Designing a minibinder for a YecR family lipoprotein

The target, a YecR family lipoprotein from an uncultured Desulfovibrio species: MKKTKWLPVIASLVCLAGCAAKPVEKDWIAVGGSRSDATIRLGYTYNPKIEVPQLNHQQALELATQKCRAWGYDHAEEFGSVMENCGQMVYDPWIGPYCAQMNAVAEFQCIGAPATGRPVPVKK

The starting design, a minibinder of 93 residues: SEEMRRAVKENFDRNMKEFREMYEILKGEVLAVDEDDDEEFERVSSKAFDYVELLKEFLDAIQHLAKFYPELHERAERFIESIKSEMIDLLTN

Backbone model:
């Protein structure tokens, strides 16, 4: 049959499939902070094309608290919402510029003074 | 930014039009080819394979649109599904 000559192309076409973004577990990492403002910044990065980031809130609190304690505070509390920005702009011939890597950042407020009586940093 | 959103949309619209035009050219060649002429068939078949590879690349690229330009992403996915269906019908007719 003449139609069977096109079967290789048809097979290639049937196998055409997109990769939907998939849930990927991410860990919060320390990305900065301000000792004078008693704030810790945690962040993570992801590729928005293929990843739906899944984060662990307790892991964030434990990490931020650990960093706050290094400065002499007692623990950390969330401060505001997660902010996102593009960390890497890339050009594609078909769609033009896009963000290949999103940076997400959350701020945490250091709270309390340690029982040792150690002074809390003074702003300005 | 509004400037960036406009630029992305204009680039998308232009490339969608180009993809549509390339398909119509390929379709005309498939309809016109003498499948008993082996050299001509292989030439057109190679062009069909090349277009499927371009569809694959385009499908990959439009996934970058899903988060910030979901309306464009949906339009592109619908377009690709339409082309896929039309090509299957064309090649099995």
């Amino acid at each position: 049959m003449k139609k069977t000559k096109w079967l290789p192309v048809i097979a290639s076409l049937v196998c055409l499939a997109g990769c939907a973004a998939k849930p990927v577990e991410k860990d919060w990492i320390a990305v900065g902070g301000s000792r004078s403002d008693a704030t810790i910044r945690l962040g993570y990065t992801y590729n928005p094309k293929i990843e739906v980031p899944q984060l662990n809130h307790q892991q964030a609190l434990e990490l931020a608290t650990q960093k706050c304690r290094a400065w002499g505070y007692d623990h950390a509390e969330e401060f505001g919402s997660v902010m996102e920005n593009c960390g890497q702009m890339v050009y594609d011939p078909w769609i033009g510029p896009y963000c290949a890597q999103m940076n997400a950042v959350a701020e945490f407020q250091c709270i309390g003074a340690p029982a040792t009586g150690r002074p809390v940093p003074v702003k300005k | 930014s509004e400037e960036m959103r406009r630029a992305v949309k204009e680039n998308f619209d232009r490339n969608m039009k180009e993809f549509r035009e390339m398909y119509e050219i390929l379709k005309g060649e498939v309809l016109a080819v003498d499948e008993d002429d082996d050299e001509e068939f292989e030439r057109v078949s190679s062009k069909a394979f090349d277009y499927v590879e371009l569809l694959k690349e385009f499908l990959d690229a439009i996934q970058h649109l899903a988060k910030f330009y979901p309306e464009l992403h949906e339009r592109a996915e619908r377009f690709i599904e339409s082309i896929k269906s039309e090509m299957i019908d064309l090649l099995t007719n």

The site has two main parts. A largely hydrophobic target helix presents Trp6, Val9 and Leu13, mostly to binder helices 2 and 3. Target strands and loops present Lys49, Trp94, Ile95 and Pro97 to binder helices 1 and 2.

All structures and outcomes here are computed, and none has been checked by experiment. Each variant adds one binder mutation to the working design, initially the starting sequence, and replaces it only by ranking higher.

What follows from changing threonine 92 to lysine in helix 3?

Prediction: The ranking is essentially unchanged. Both side chains only graze target Lys3 and Ile10, and lysine also brushes Met1, suggesting a peripheral position.

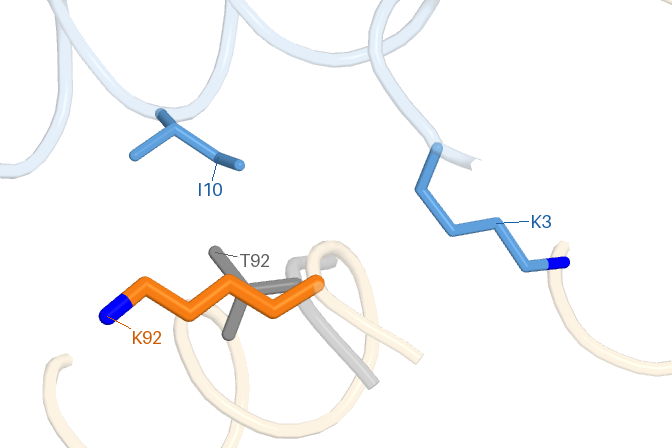
Threonine 92 (gray) to lysine (orange), with target Lys3 and Ile10 in blue. In every panel, a dashed line is a polar contact in that particular model; only those that persist from model to model count as bonds in the text.

How does phenylalanine 49 to leucine, in helix 2, fare?

Prediction: Expected affinity stays about the same. The ring lies against target Pro8, Val9 and Ser12, whereas the smaller leucine keeps only Val9. The extra coverage appears dispensable.

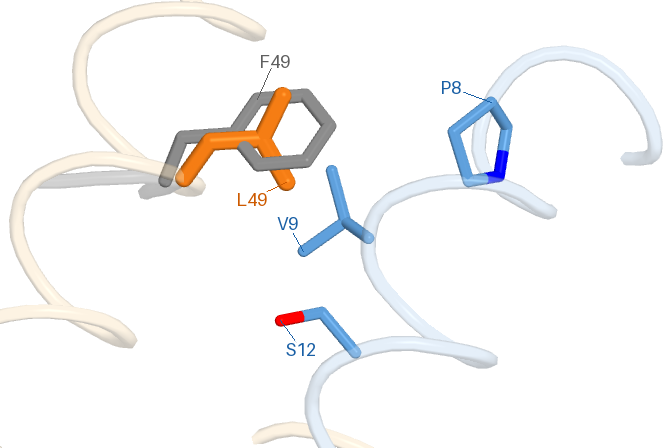
Phenylalanine 49 to leucine, beside target Pro8, Val9 and Ser12.

What does aspartate 36 to tyrosine do in the loop after helix 1?

Prediction: The variant ranks about level. Aspartate scarcely reaches target Lys2, and tyrosine finds no lasting partner. Binder Val33 loses its contact with target Trp6 at no evident cost.

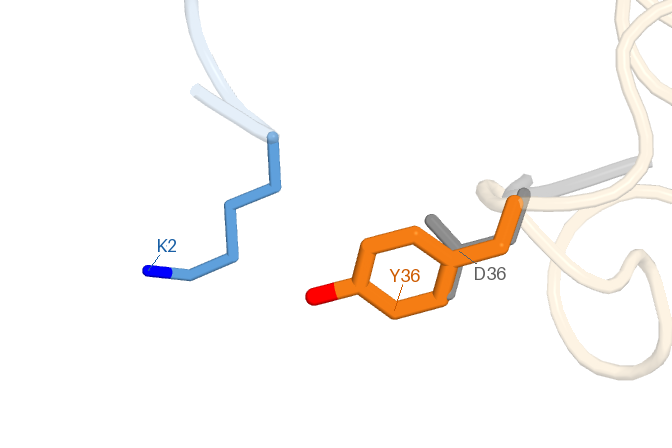
Aspartate 36 to tyrosine, shown with target Lys2.

What is the effect of phenylalanine 68 to leucine in helix 2?

Prediction: The modelled interface holds steady. Phenylalanine rests on target Met102, while leucine only skims Cys99 and Met102, so close packing here seems optional.

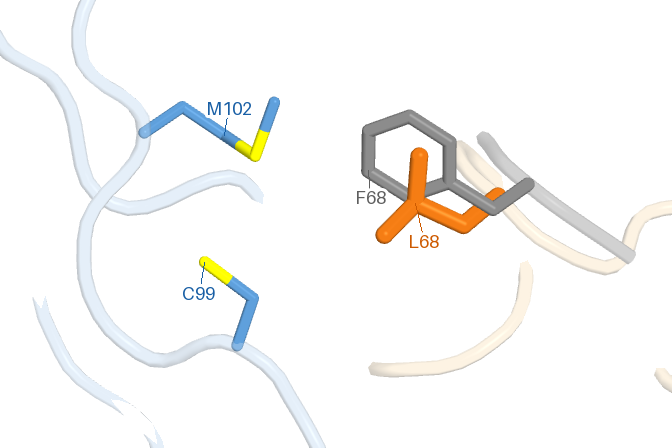
Phenylalanine 68 to leucine, near target Cys99 and Met102.

How does the design respond to alanine 61 to leucine in helix 2?

Prediction: Little change in affinity is expected. Alanine touches target Trp94, and leucine extends to Asp92 and Ile95 as well. Losses elsewhere may offset this, including those between binder Leu59 and target Ala17 and Gly18.

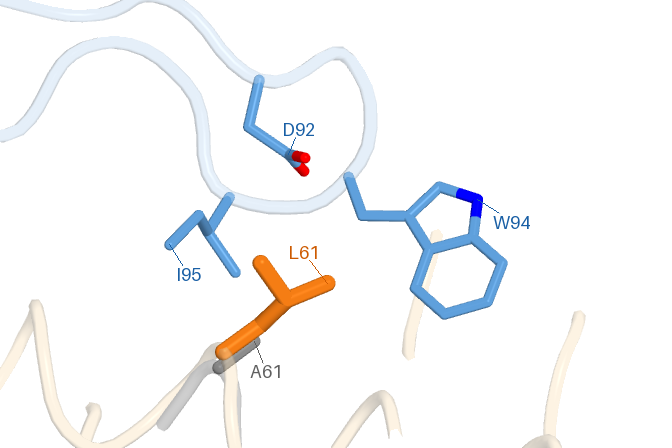
Alanine 61 to leucine, with target Asp92, Trp94 and Ile95.

Where does glutamine 63 to methionine, also in helix 2, rank?

Prediction: It roughly ties with the working design. Methionine preserves glutamine's contact with target Lys49 and adds Cys19 and Ala20. The flexible, nonpolar chain seems to fit without offering an advantage.

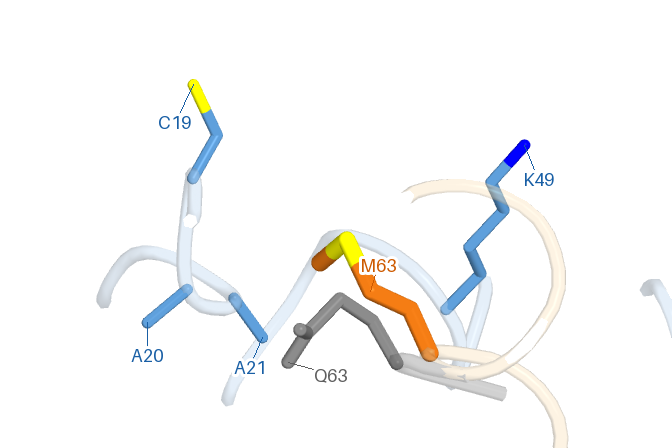
Glutamine 63 to methionine, with target Cys19, Ala20, Ala21 and Lys49.

What comes of phenylalanine 19 to leucine in helix 1?

Prediction: The mutation is expected to enhance affinity, and Leu19 enters the working design. Both residues pack against target Trp94, while binder Lys67 loses its hydrogen bond to target Tyr46. Leucine may fit more comfortably beside the indole ring, but the contacts alone do not explain the result.

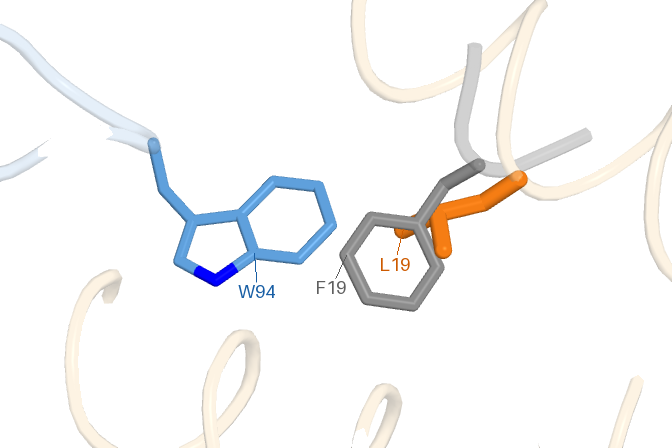
Phenylalanine 19 to leucine, beside target Trp94.

How does leucine 65 to phenylalanine, in helix 2, compare?

Prediction: The rank hardly moves. Either residue meets target Ile95. Binder Asn11 and Asn15 gain hydrogen bonds to the backbone of target Pro93, but binder Asp60 loses a salt bridge to target Lys49, possibly an even trade.

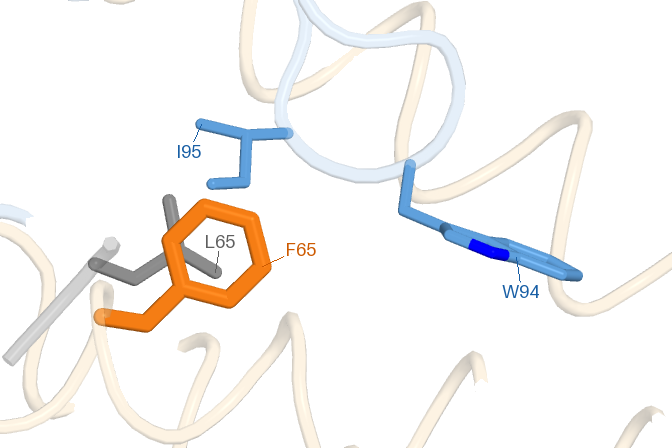
Leucine 65 to phenylalanine, with target Trp94 and Ile95.

With Leu19 in place, what does phenylalanine 49 to leucine do?

Prediction: Computed affinity is again similar. As before, leucine holds target Val9 and gives up Pro8 and Ser12.

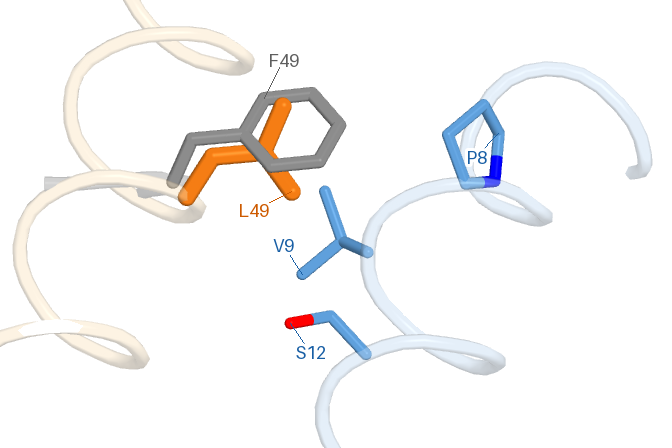
Phenylalanine 49 to leucine, with target Pro8, Val9 and Ser12.

What happens on changing valine 44 to isoleucine in helix 2?

Prediction: The modelled interface is about as good as before. Valine sits against target Trp6, whereas isoleucine, despite its extra carbon, makes only glancing contact.

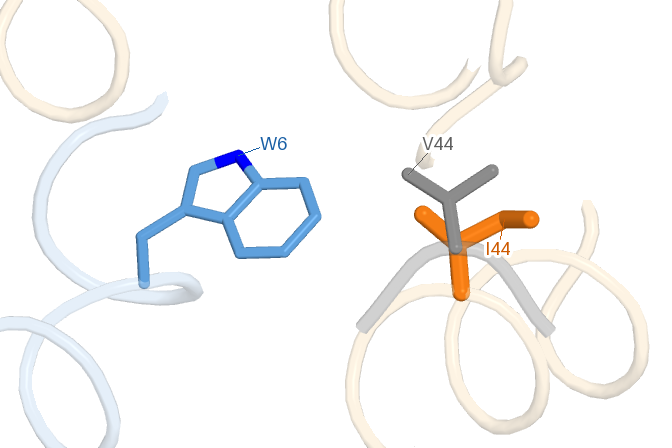
Valine 44 to isoleucine, near target Trp6.

How does alanine 61 to valine fare?

Prediction: The variant ranks lower. Alanine nestles against target Trp94, but the valine complex cannot be modelled reliably, leaving its contacts unknown. Since the larger leucine is tolerated in an earlier variant, size alone is an unlikely cause. Valine branches next to the backbone, which may suit this helical position poorly.

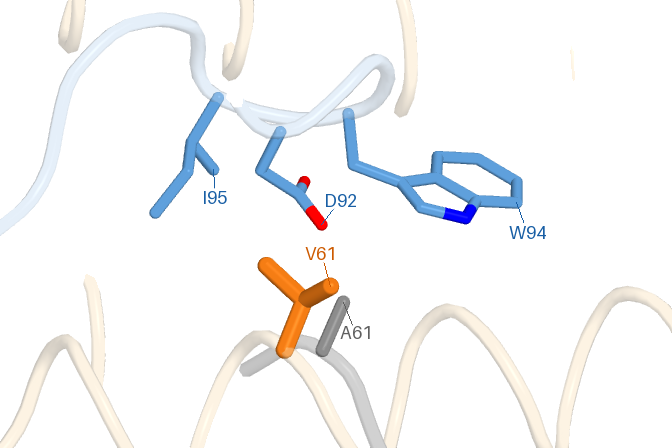
Alanine 61 to valine, with target Asp92, Trp94 and Ile95.

What results from alanine 7 to isoleucine in helix 1?

Prediction: This is a predicted gain, and the working design takes on Ile7. Alanine has no stable target contact, while isoleucine just reaches Pro97. Binder Val8 also gains contact with that proline, and binder Lys67 and Lys84 form hydrogen bonds to target Tyr46 and the Leu16 backbone, respectively. The benefit may therefore be partly indirect.

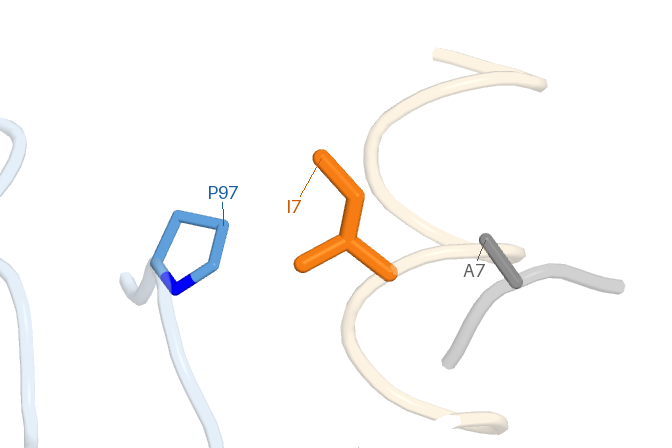
Alanine 7 to isoleucine, near target Pro97.

What does glutamine 63 to tryptophan bring?

Prediction: The modelled interface deteriorates sharply. Tryptophan lies against target Ala20 instead of Lys49, and the salt bridge from binder Asp60 to that lysine disappears. Methionine keeps the Lys49 contact and is tolerated, so the bulky, rigid ring probably disturbs the arrangement around the lysine.

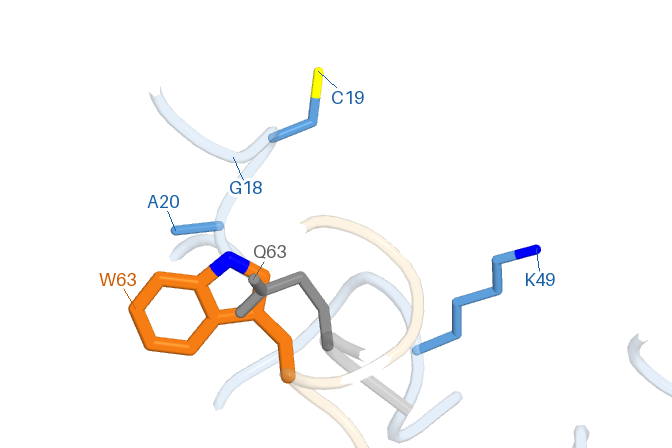
Glutamine 63 to tryptophan, with target Gly18, Cys19, Ala20 and Lys49.

Where does glutamate 35 to glutamine, in the loop after helix 1, rank?

Prediction: It ranks alongside the working design. Glutamine gives up glutamate's contacts with target Lys2 and Trp6, including a hydrogen bond to the latter. The backbone hydrogen bond to target Lys5 survives, and the negative charge seems unnecessary.

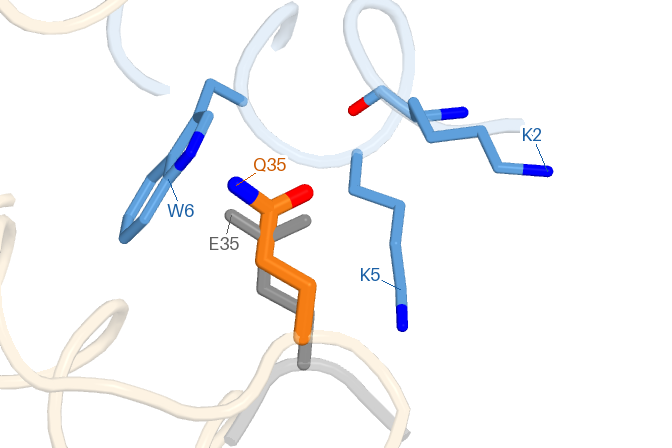
Glutamate 35 to glutamine, with target Lys2, Lys5 and Trp6.

How does phenylalanine 49 to isoleucine compare?

Prediction: No appreciable shift in affinity is expected. Like leucine, isoleucine retains target Val9 and releases Pro8 and Ser12, suggesting that a medium-sized hydrophobic residue suffices.

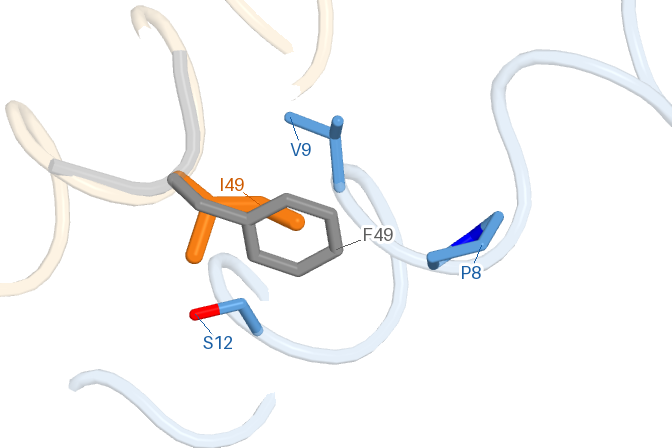
Phenylalanine 49 to isoleucine, beside target Pro8, Val9 and Ser12.

What is the effect of phenylalanine 12 to valine in helix 1?

Prediction: The modelled interface improves, and Val12 is carried forward. Phenylalanine has no consistent target partner, whereas valine packs against Ile95. Binder Phe68 also picks up target Pro48. Removing the ring may let the helices settle more closely against this hydrophobic patch.

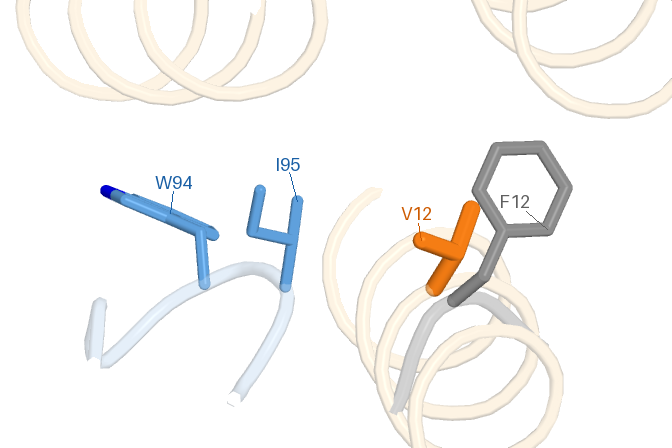
Phenylalanine 12 to valine, with target Trp94 and Ile95.

What follows from aspartate 60 to serine in helix 2?

Prediction: The mutation is expected to reduce affinity greatly. Aspartate forms a salt bridge with target Lys49, while the short, neutral serine touches Cys19 instead. Binder Gln63 also loses Lys49, and binder Leu59 loses target Ala17 and Gly18. Losing the charge pair probably contributes, but the Phe65 variant loses it without penalty, so the wider disruption may matter too.

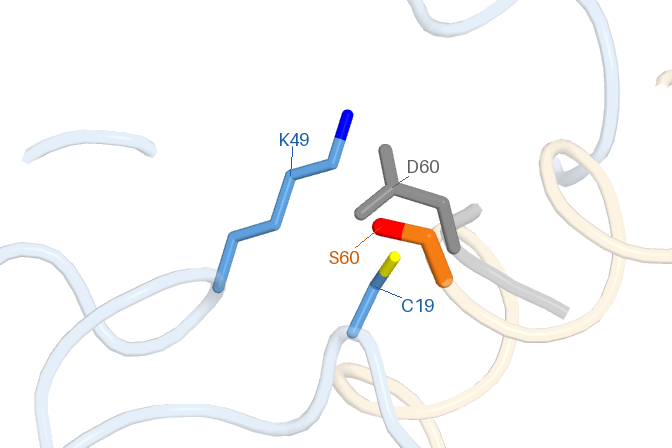
Aspartate 60 to serine, with target Cys19 and Lys49.

How does the design respond to phenylalanine 41 to methionine in helix 2?

Prediction: Its rank is much the same. Both side chains cover target Lys5 and Trp6. New hydrogen bonds, from binder Ser45 to the target Lys5 backbone and from binder Lys56 to target Ser12, may balance binder Glu35 parting from Trp6.

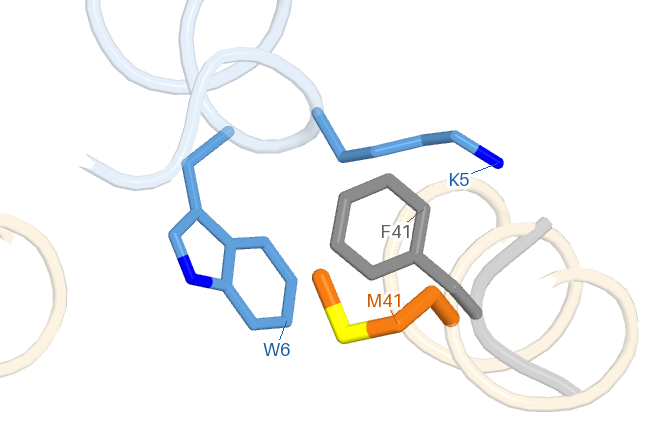
Phenylalanine 41 to methionine, beside target Lys5 and Trp6.

The best design combines phenylalanine 19 to leucine, alanine 7 to isoleucine and phenylalanine 12 to valine. It ranks far higher than the start, and its interface is predicted with confidence.

Its sequence: SEEMRRIVKENVDRNMKELREMYEILKGEVLAVDEDDDEEFERVSSKAFDYVELLKEFLDAIQHLAKFYPELHERAERFIESIKSEMIDLLTN

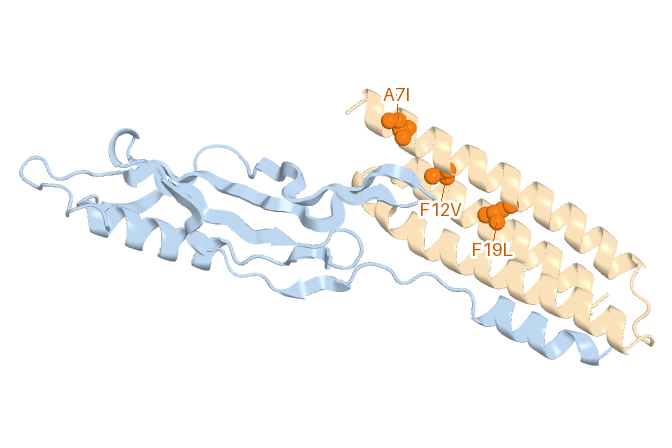
The final complex, with the target pale blue, the binder pale orange and side chains that differ from the start as orange spheres.

Against target Trp94, Ile95 and Pro97, the predictions favor aliphatic side chains on binder helix 1: Leu19 and Val12 over aromatic rings, and Ile7 over alanine. Near target Lys49, they favor the negative charge of binder Asp60 and a flexible glutamine or methionine at 63.

Along the target helix, the modelled interface rests on hydrophobic binder residues, including Phe41 at target Trp6, Phe49 and Leu91 at Val9, and Met87 and Ile88 at Leu13. Positions 41 and 49 each accept a nonaromatic hydrophobic replacement. The predictions argue against serine at binder position 60, valine at 61 and tryptophan at 63.